User: How does this starting minibinder sit on its target, ketohydroxyglutarate aldolase from Jatrophihabitans sp.?

Target sequence: MAMTAITVTVDDAHLDKIEELAAQLRDSGMQVDQVLNEVGVICGSAPYECQNDLCAVPGVESVEGARAFQLPPPESSVQ

Starting design: MNEDEEELIKMLDELLSFMKWFDKNRSIWRTMKRVFKRVKKKMKKMDKSDKVKKKRQEVKELLKEMMDEMDPEEVEMFKEFFEQ

This is the structural model for those sequences.
Amino acid sequence: MAMTAITVTVDDAHLDKIEELAAQLRDSGMQVDQVLNEVGVICGSAPYECQNDLCAVPGVESVEGARAFQLPPPESSVQ
Amino acid sequence: MNEDEEELIKMLDELLSFMKWFDKNRSIWRTMKRVFKRVKKKMKKMDKSDKVKKKRQEVKELLKEMMDEMDPEEVEMFKEFFEQ
């Protein structure tokens, strides 16, 4: 399965533990390229199937993937 | 002594790194907007040291190079950063 570039936005309450969050994201399947603790973003890549698991990690505010314009209708949308 | 200034310098360095990653990966306009808002908020609270001014200039120069390849909405986001 192809890796897709993603960014993970860290909520403000978890910024001081961003390295622990990055380790959890790696355990969940993310290949982490950069951990930017001042701006609160973790950059890297992951299979599309992992994105829901990454969203579930405590401290993740959002997960945004590279633009894939064949996304399905809302019934199985990202939430 | 100048912990706030060091934090801003690190934040600007991180912005530069993120912009280079973003350029290579062609993705994530909403995250970029969020990052710029965080940086802009931090800069409003700080005096303008020479070191901060130099780092800001590096960001502006990279933005200028990147803007030729961006969609109009992405360009508009960067204009807000330049407007103080």

Reply: All structures and binding effects here are inferred by computation, not observed. On binder helix 1, M11 and E14 meet the target's E38–V39 loop, while F18 and W21 cover strand residues including target T7 and C43. The following binder loop rests against target A5, T7 and A66. On helix 2, binder T31 hydrogen-bonds to target T7, R30 pairs with target E64, and R38 with target D12 and E61.

User: What does the binder change E14F/W21T/R34D/V35L do in round one?

Reply: Predicted affinity decreases, and no reliable placement emerges. Binder E14 loses the side chain that bonds to the target's N37–V39 backbone, position 21 loses its ring, and D34 puts an acid near an acidic patch. Any could contribute. The start remains the incumbent, the best design so far.

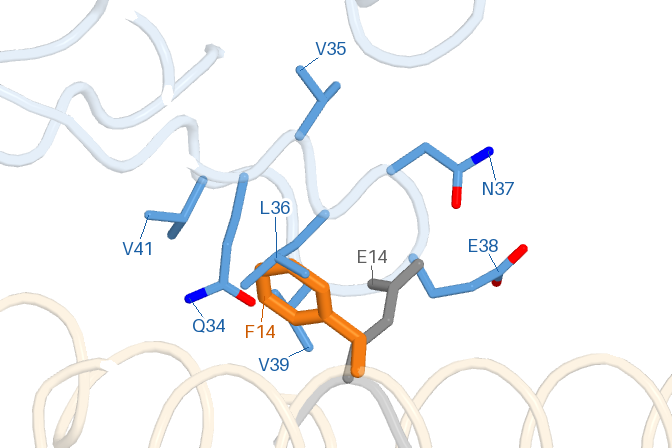
E14F, laid onto the earlier pose beside target L36–V39, with the old side chain gray, the new one orange and target residues blue. In every panel, a dashed line is a polar contact in that particular model; only those that persist from model to model count as bonds in the text.

User: What about E14D alone?

Reply: Predicted affinity is essentially unchanged. The shorter acid still touches target L36, E38 and V39, though it bonds only to the E38 backbone, which apparently suffices. The incumbent stays.

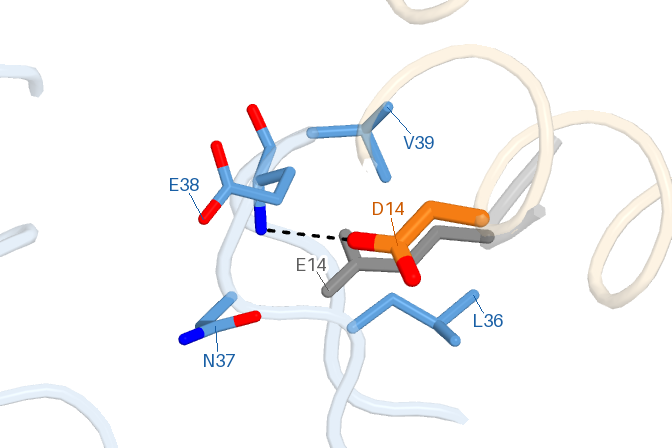
E14D with target L36, N37, E38 and V39.

User: And M11F/T31K?

Reply: This variant is predicted to bind more weakly, with an uncertain position, and is dropped. In the incumbent, binder M11 touches target E38 and V39, and T31 fits against target T7 and V41. A rigid ring or a long, charged lysine may not fit those spaces.

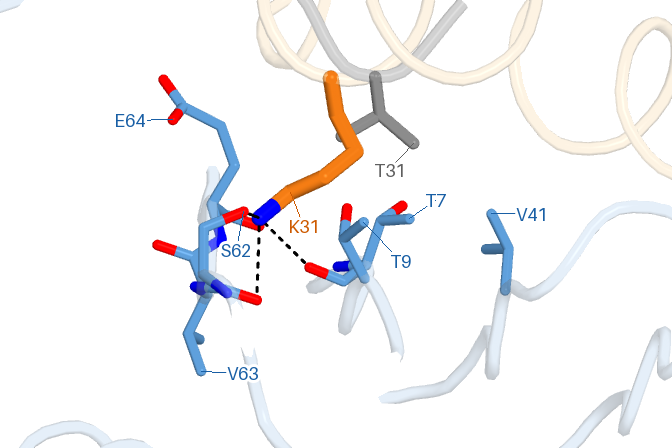
T31K near target T7, V41 and E64.

User: What happens with R30G/R34I/R38F on helix 2?

Reply: Predicted affinity holds about level, so the incumbent stands. The salt bridges to target E64, D12 and E61 disappear. However, binder G30 bonds to target E64 through its backbone, F38 leans on target V39, and S27 gains a bond to the target's R67 backbone, perhaps compensating.

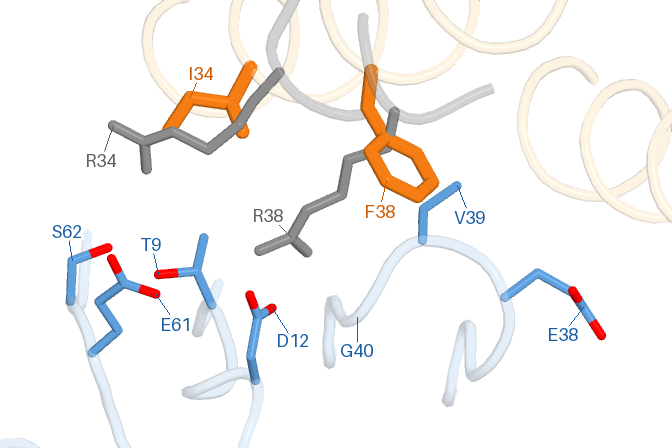
R38F and R34I near target T9, D12, V39 and E61.

User: How does W29E/M67K fare?

Reply: Predicted affinity increases, giving a new incumbent. Binder W29 had no lasting target contact, whereas E29 and its neighbor R30 now bond to target E64 through their backbones. The start of helix 2 may sit better against that acid. Position 67 stays off the interface, though its contribution cannot be separated.

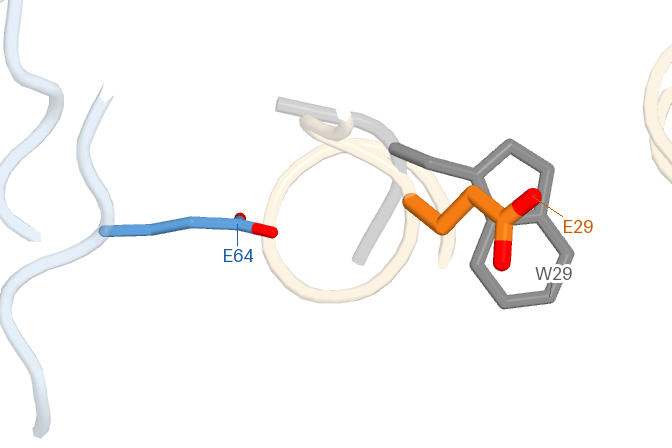
W29E beside target E64.

User: What about E14D/W21F?

Reply: The pair is predicted to bind more tightly and is kept. Binder F21 retains target T7 and C43, exchanging A5 and G44 for I6, while D14 bonds to the target's N37 and E38 backbone. Since E14D was neutral earlier, the smaller ring is the likelier cause, although the background has changed.

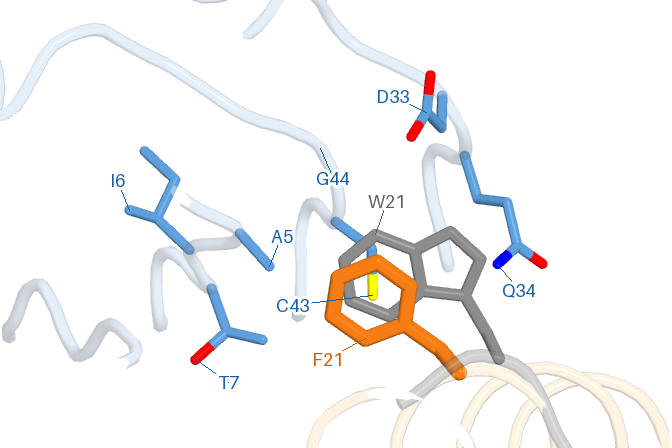
W21F over target A5, I6, T7 and C43.

User: And S17T/F18L/M46V/K79E?

Reply: Predicted affinity rises, and all four carry forward. Binder T17 rests on target Q34 and L36, which serine only grazed. L18 keeps target L36 but gives up T7, V41 and C43, while binder F21 gains target A5. A smaller residue at 18 might let the helix settle differently. Positions 46 and 79 make no regular contact.

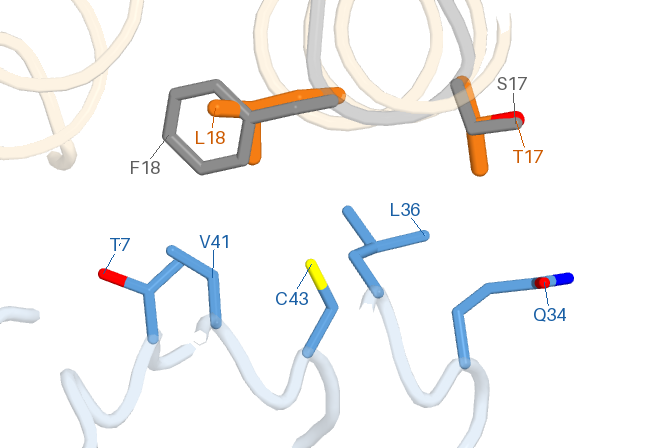
F18L and S17T near target Q34, L36, V41 and C43.

User: What comes of E7Q/M11D/L18V/F21Y?

Reply: Predicted affinity decreases sharply, leaving no dependable pose, and the incumbent stays. Binder D11 puts negative charge where methionine met target E38 and V39. V18 shortens the reach toward target L36, and Y21 adds a hydroxyl to a largely nonpolar contact. These plausible costs may outweigh removing binder E7's repulsion with target E38.

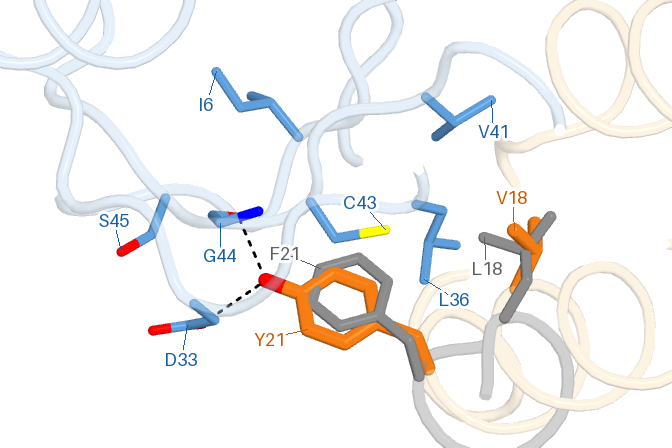
F21Y and L18V near target I6, L36, C43 and G44.

User: What does I28R/R38A do?

Reply: It is predicted to bind more weakly and is discarded. Binder I28 lay against target T7 and E64, but arginine only brushes E64, despite their opposite charges. A38 loses light contacts with target D12, L15 and V39. Binder F21 and N25 also leave target A5, suggesting that the loop region shifts.

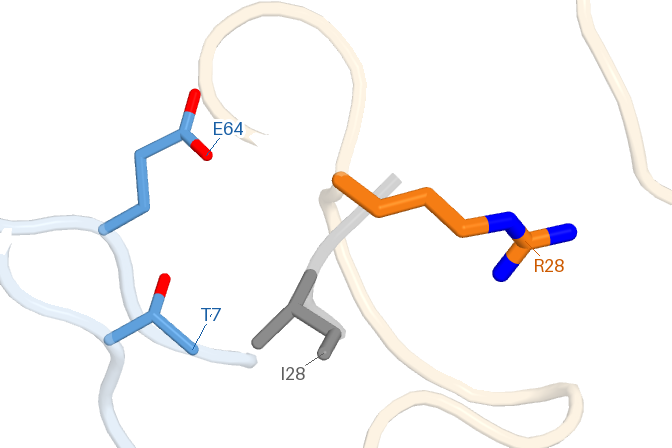
I28R with target T7 and E64.

User: What about the binder's V39I?

Reply: Predicted affinity increases, and this becomes the incumbent. The valine had no consistent target contact, while isoleucine, one carbon larger, reaches the target's own V39. Binder R38 also regains a bond to the target's V10 backbone. The added nonpolar contact probably steadies helix 2.

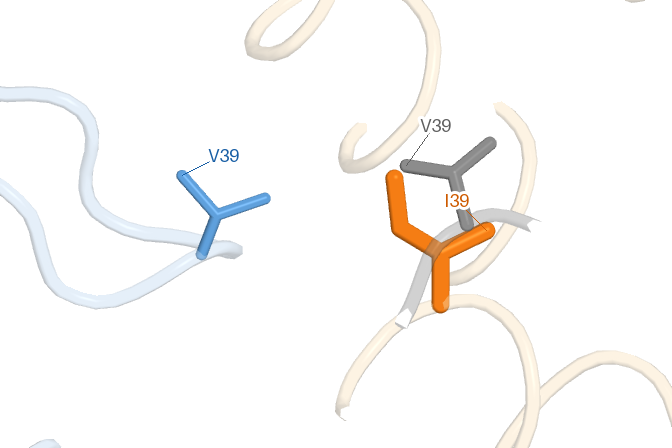
Binder V39I beside target V39.

User: How does S27V/E29W/R30Q compare?

Reply: It is predicted to bind much more weakly, so it is set aside. Binder position 27 moves from target G65 and A66 to R67. Positions 29 and 30 keep their backbone bonds to target E64, so the contacts hardly explain so large a loss.

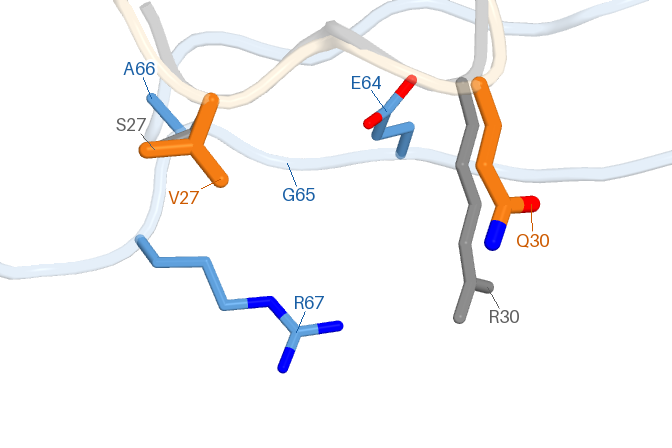
S27V and R30Q beside target E64–R67.

User: And D14L/E29Q?

Reply: Predicted affinity falls steeply and the binder sits differently; the incumbent remains. Binder L14 touches target V41, but its side chain cannot replace aspartate's bonds to the target's E38 and V39 backbone. Q29 loses target E64. Both ends of the interface are disturbed, so neither change takes sole blame.

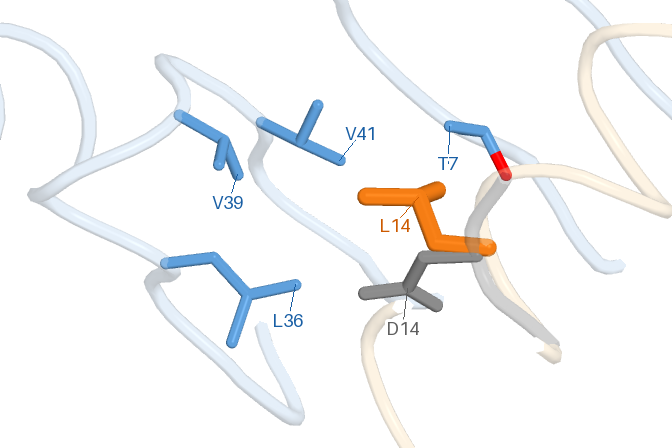
D14L, with the old binder laid onto the new pose, near target L36, V39 and V41.

User: What follows from M11L/N25H?

Reply: A large decrease in predicted affinity rules the pair out. Binder L11 still touches target E38 and V39. H25 stays against target A5 but loses asparagine's bond to its backbone, and binder I39 leaves target V39. These modest losses only partly account for the drop.

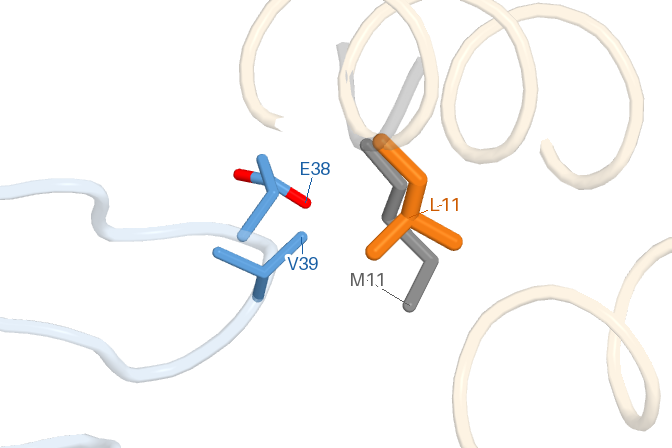
M11L against target E38 and V39.

User: What about E6I/K51A/E58Q?

Reply: The design is predicted to bind more tightly and takes over as incumbent. None of these binder positions holds a target contact before or after, so the interface offers no explanation. An effect on the binder's fold or overall charge is possible.

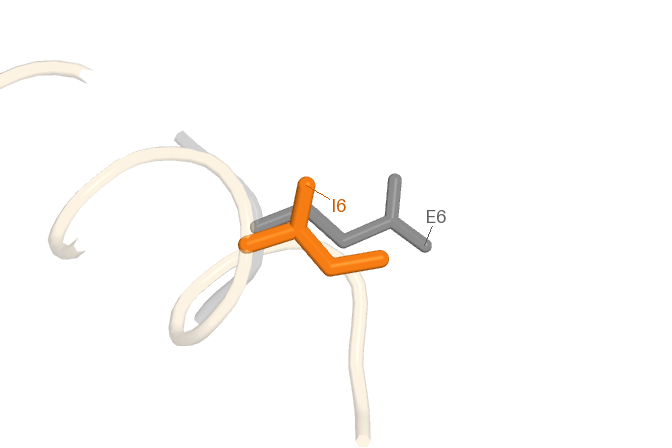
E6I, with no target residue close enough to draw.

User: And T17V/N25L/R26H?

Reply: Predicted affinity decreases, and the changes are dropped. Binder V17 keeps target L36 and adds Q34, but L25 loses target A5, and F21 loses target I6. Position 26 stays clear of the target. Losing asparagine's hold on the strand may be the cost.

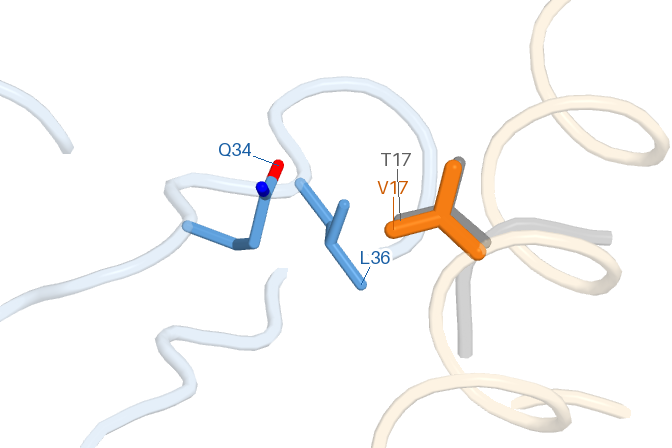
T17V beside target Q34 and L36.

User: What does K20I/I28K give?

Reply: It is predicted to bind more weakly than the incumbent, which stays. Binder K28 keeps target E64 but loses T7, while F21 and S27 slip off target I6 and A66. Position 20 makes no sustained contact, so the loop change is the likelier cause.

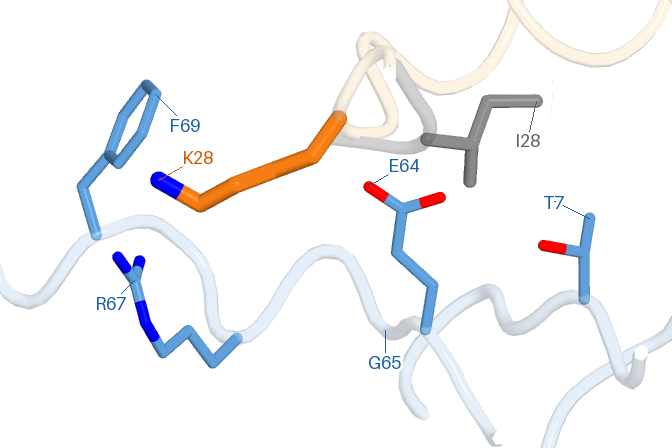
I28K near target T7, E64 and G65.

User: How about T17G/R34I/F36L/E69N?

Reply: Predicted affinity goes down, so none is kept. Binder G17 gives up target L36, and glycine tends to loosen helices. I34 loses salt bridges to target D12 and E61, which R34 lacked when R34I appeared in the neutral fourth round. Either loss could matter; positions 36 and 69 remain out of contact.

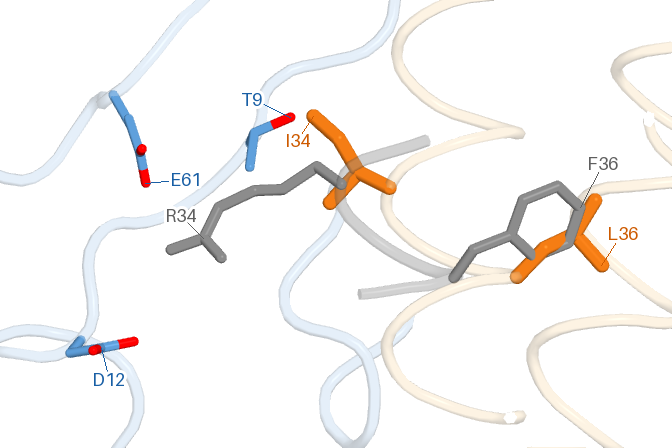
R34I and F36L with target T9, D12 and E61.

User: And R26G/I28K/D68G?

Reply: Predicted affinity decreases, leaving the incumbent in place. Binder K28 touches target T7, E64 and G65 this time, yet F21 and S27 again lose target I6 and A66. Lysine may displace its neighbors, though the glycines, both out of contact, could also add flexibility.

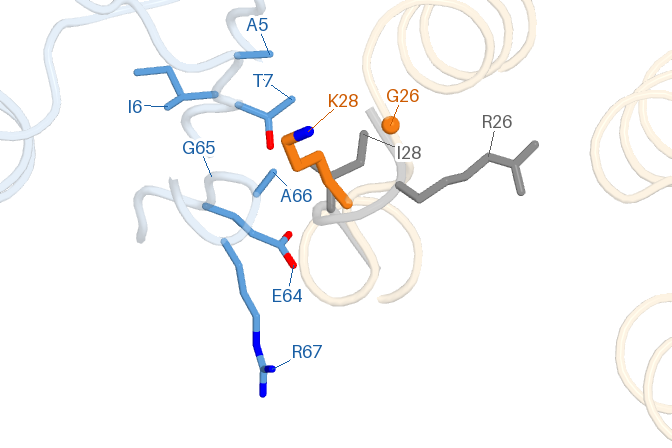
I28K and R26G near target T7, E64, G65 and A66.

User: Which design is best overall?

Reply: The round-fourteen incumbent has a confidently modelled interface and is predicted to bind much more tightly than the start. It carries E6I/E14D/S17T/F18L/W21F/W29E/V39I/M46V/K51A/E58Q/M67K/K79E.

Final design: MNEDEIELIKMLDDLLTLMKFFDKNRSIERTMKRVFKRIKKKMKKVDKSDAVKKKRQQVKELLKEMKDEMDPEEVEMFEEFFEQ

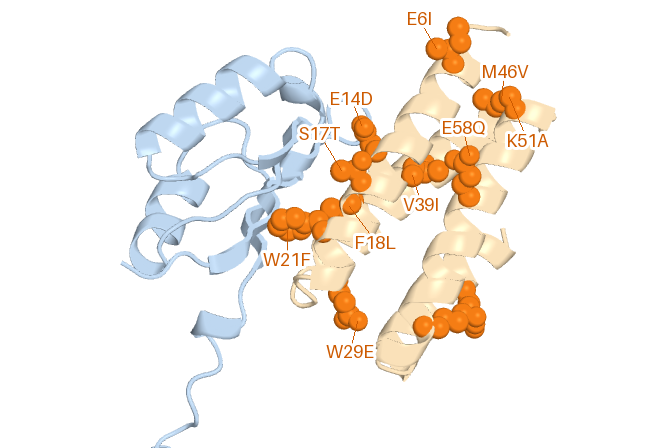
The final complex, with the target pale blue, the binder pale orange and side chains that differ from the start as orange spheres.

User: What does this target want from a binder?

Reply: The predictions favor nonpolar cover for its strands and hydrogen bonds at their edges. On binder helix 1, that means M11 against target E38 and V39, an acid at 14 for that loop's backbone, T17 and L18 on target L36, and F21 over target I6, T7 and C43. In the binder loop, they favor N25 at target A5, a small S27 at target A66 and a branched, nonpolar I28 at target T7.

On helix 2, the binder backbone at 29–31 engages target E64, and a compact T31 bonds to target T7. Binder V35 and I39 cover target V39. R34 and R38 complement the target's acidic D12/E61 patch, although one variant does without both at little predicted cost.

The predictions disfavor long basic side chains at binder 28 or 31, nonpolar ones at 14, and replacing M11 or N25. Those warnings come from combined changes, so each is tentative.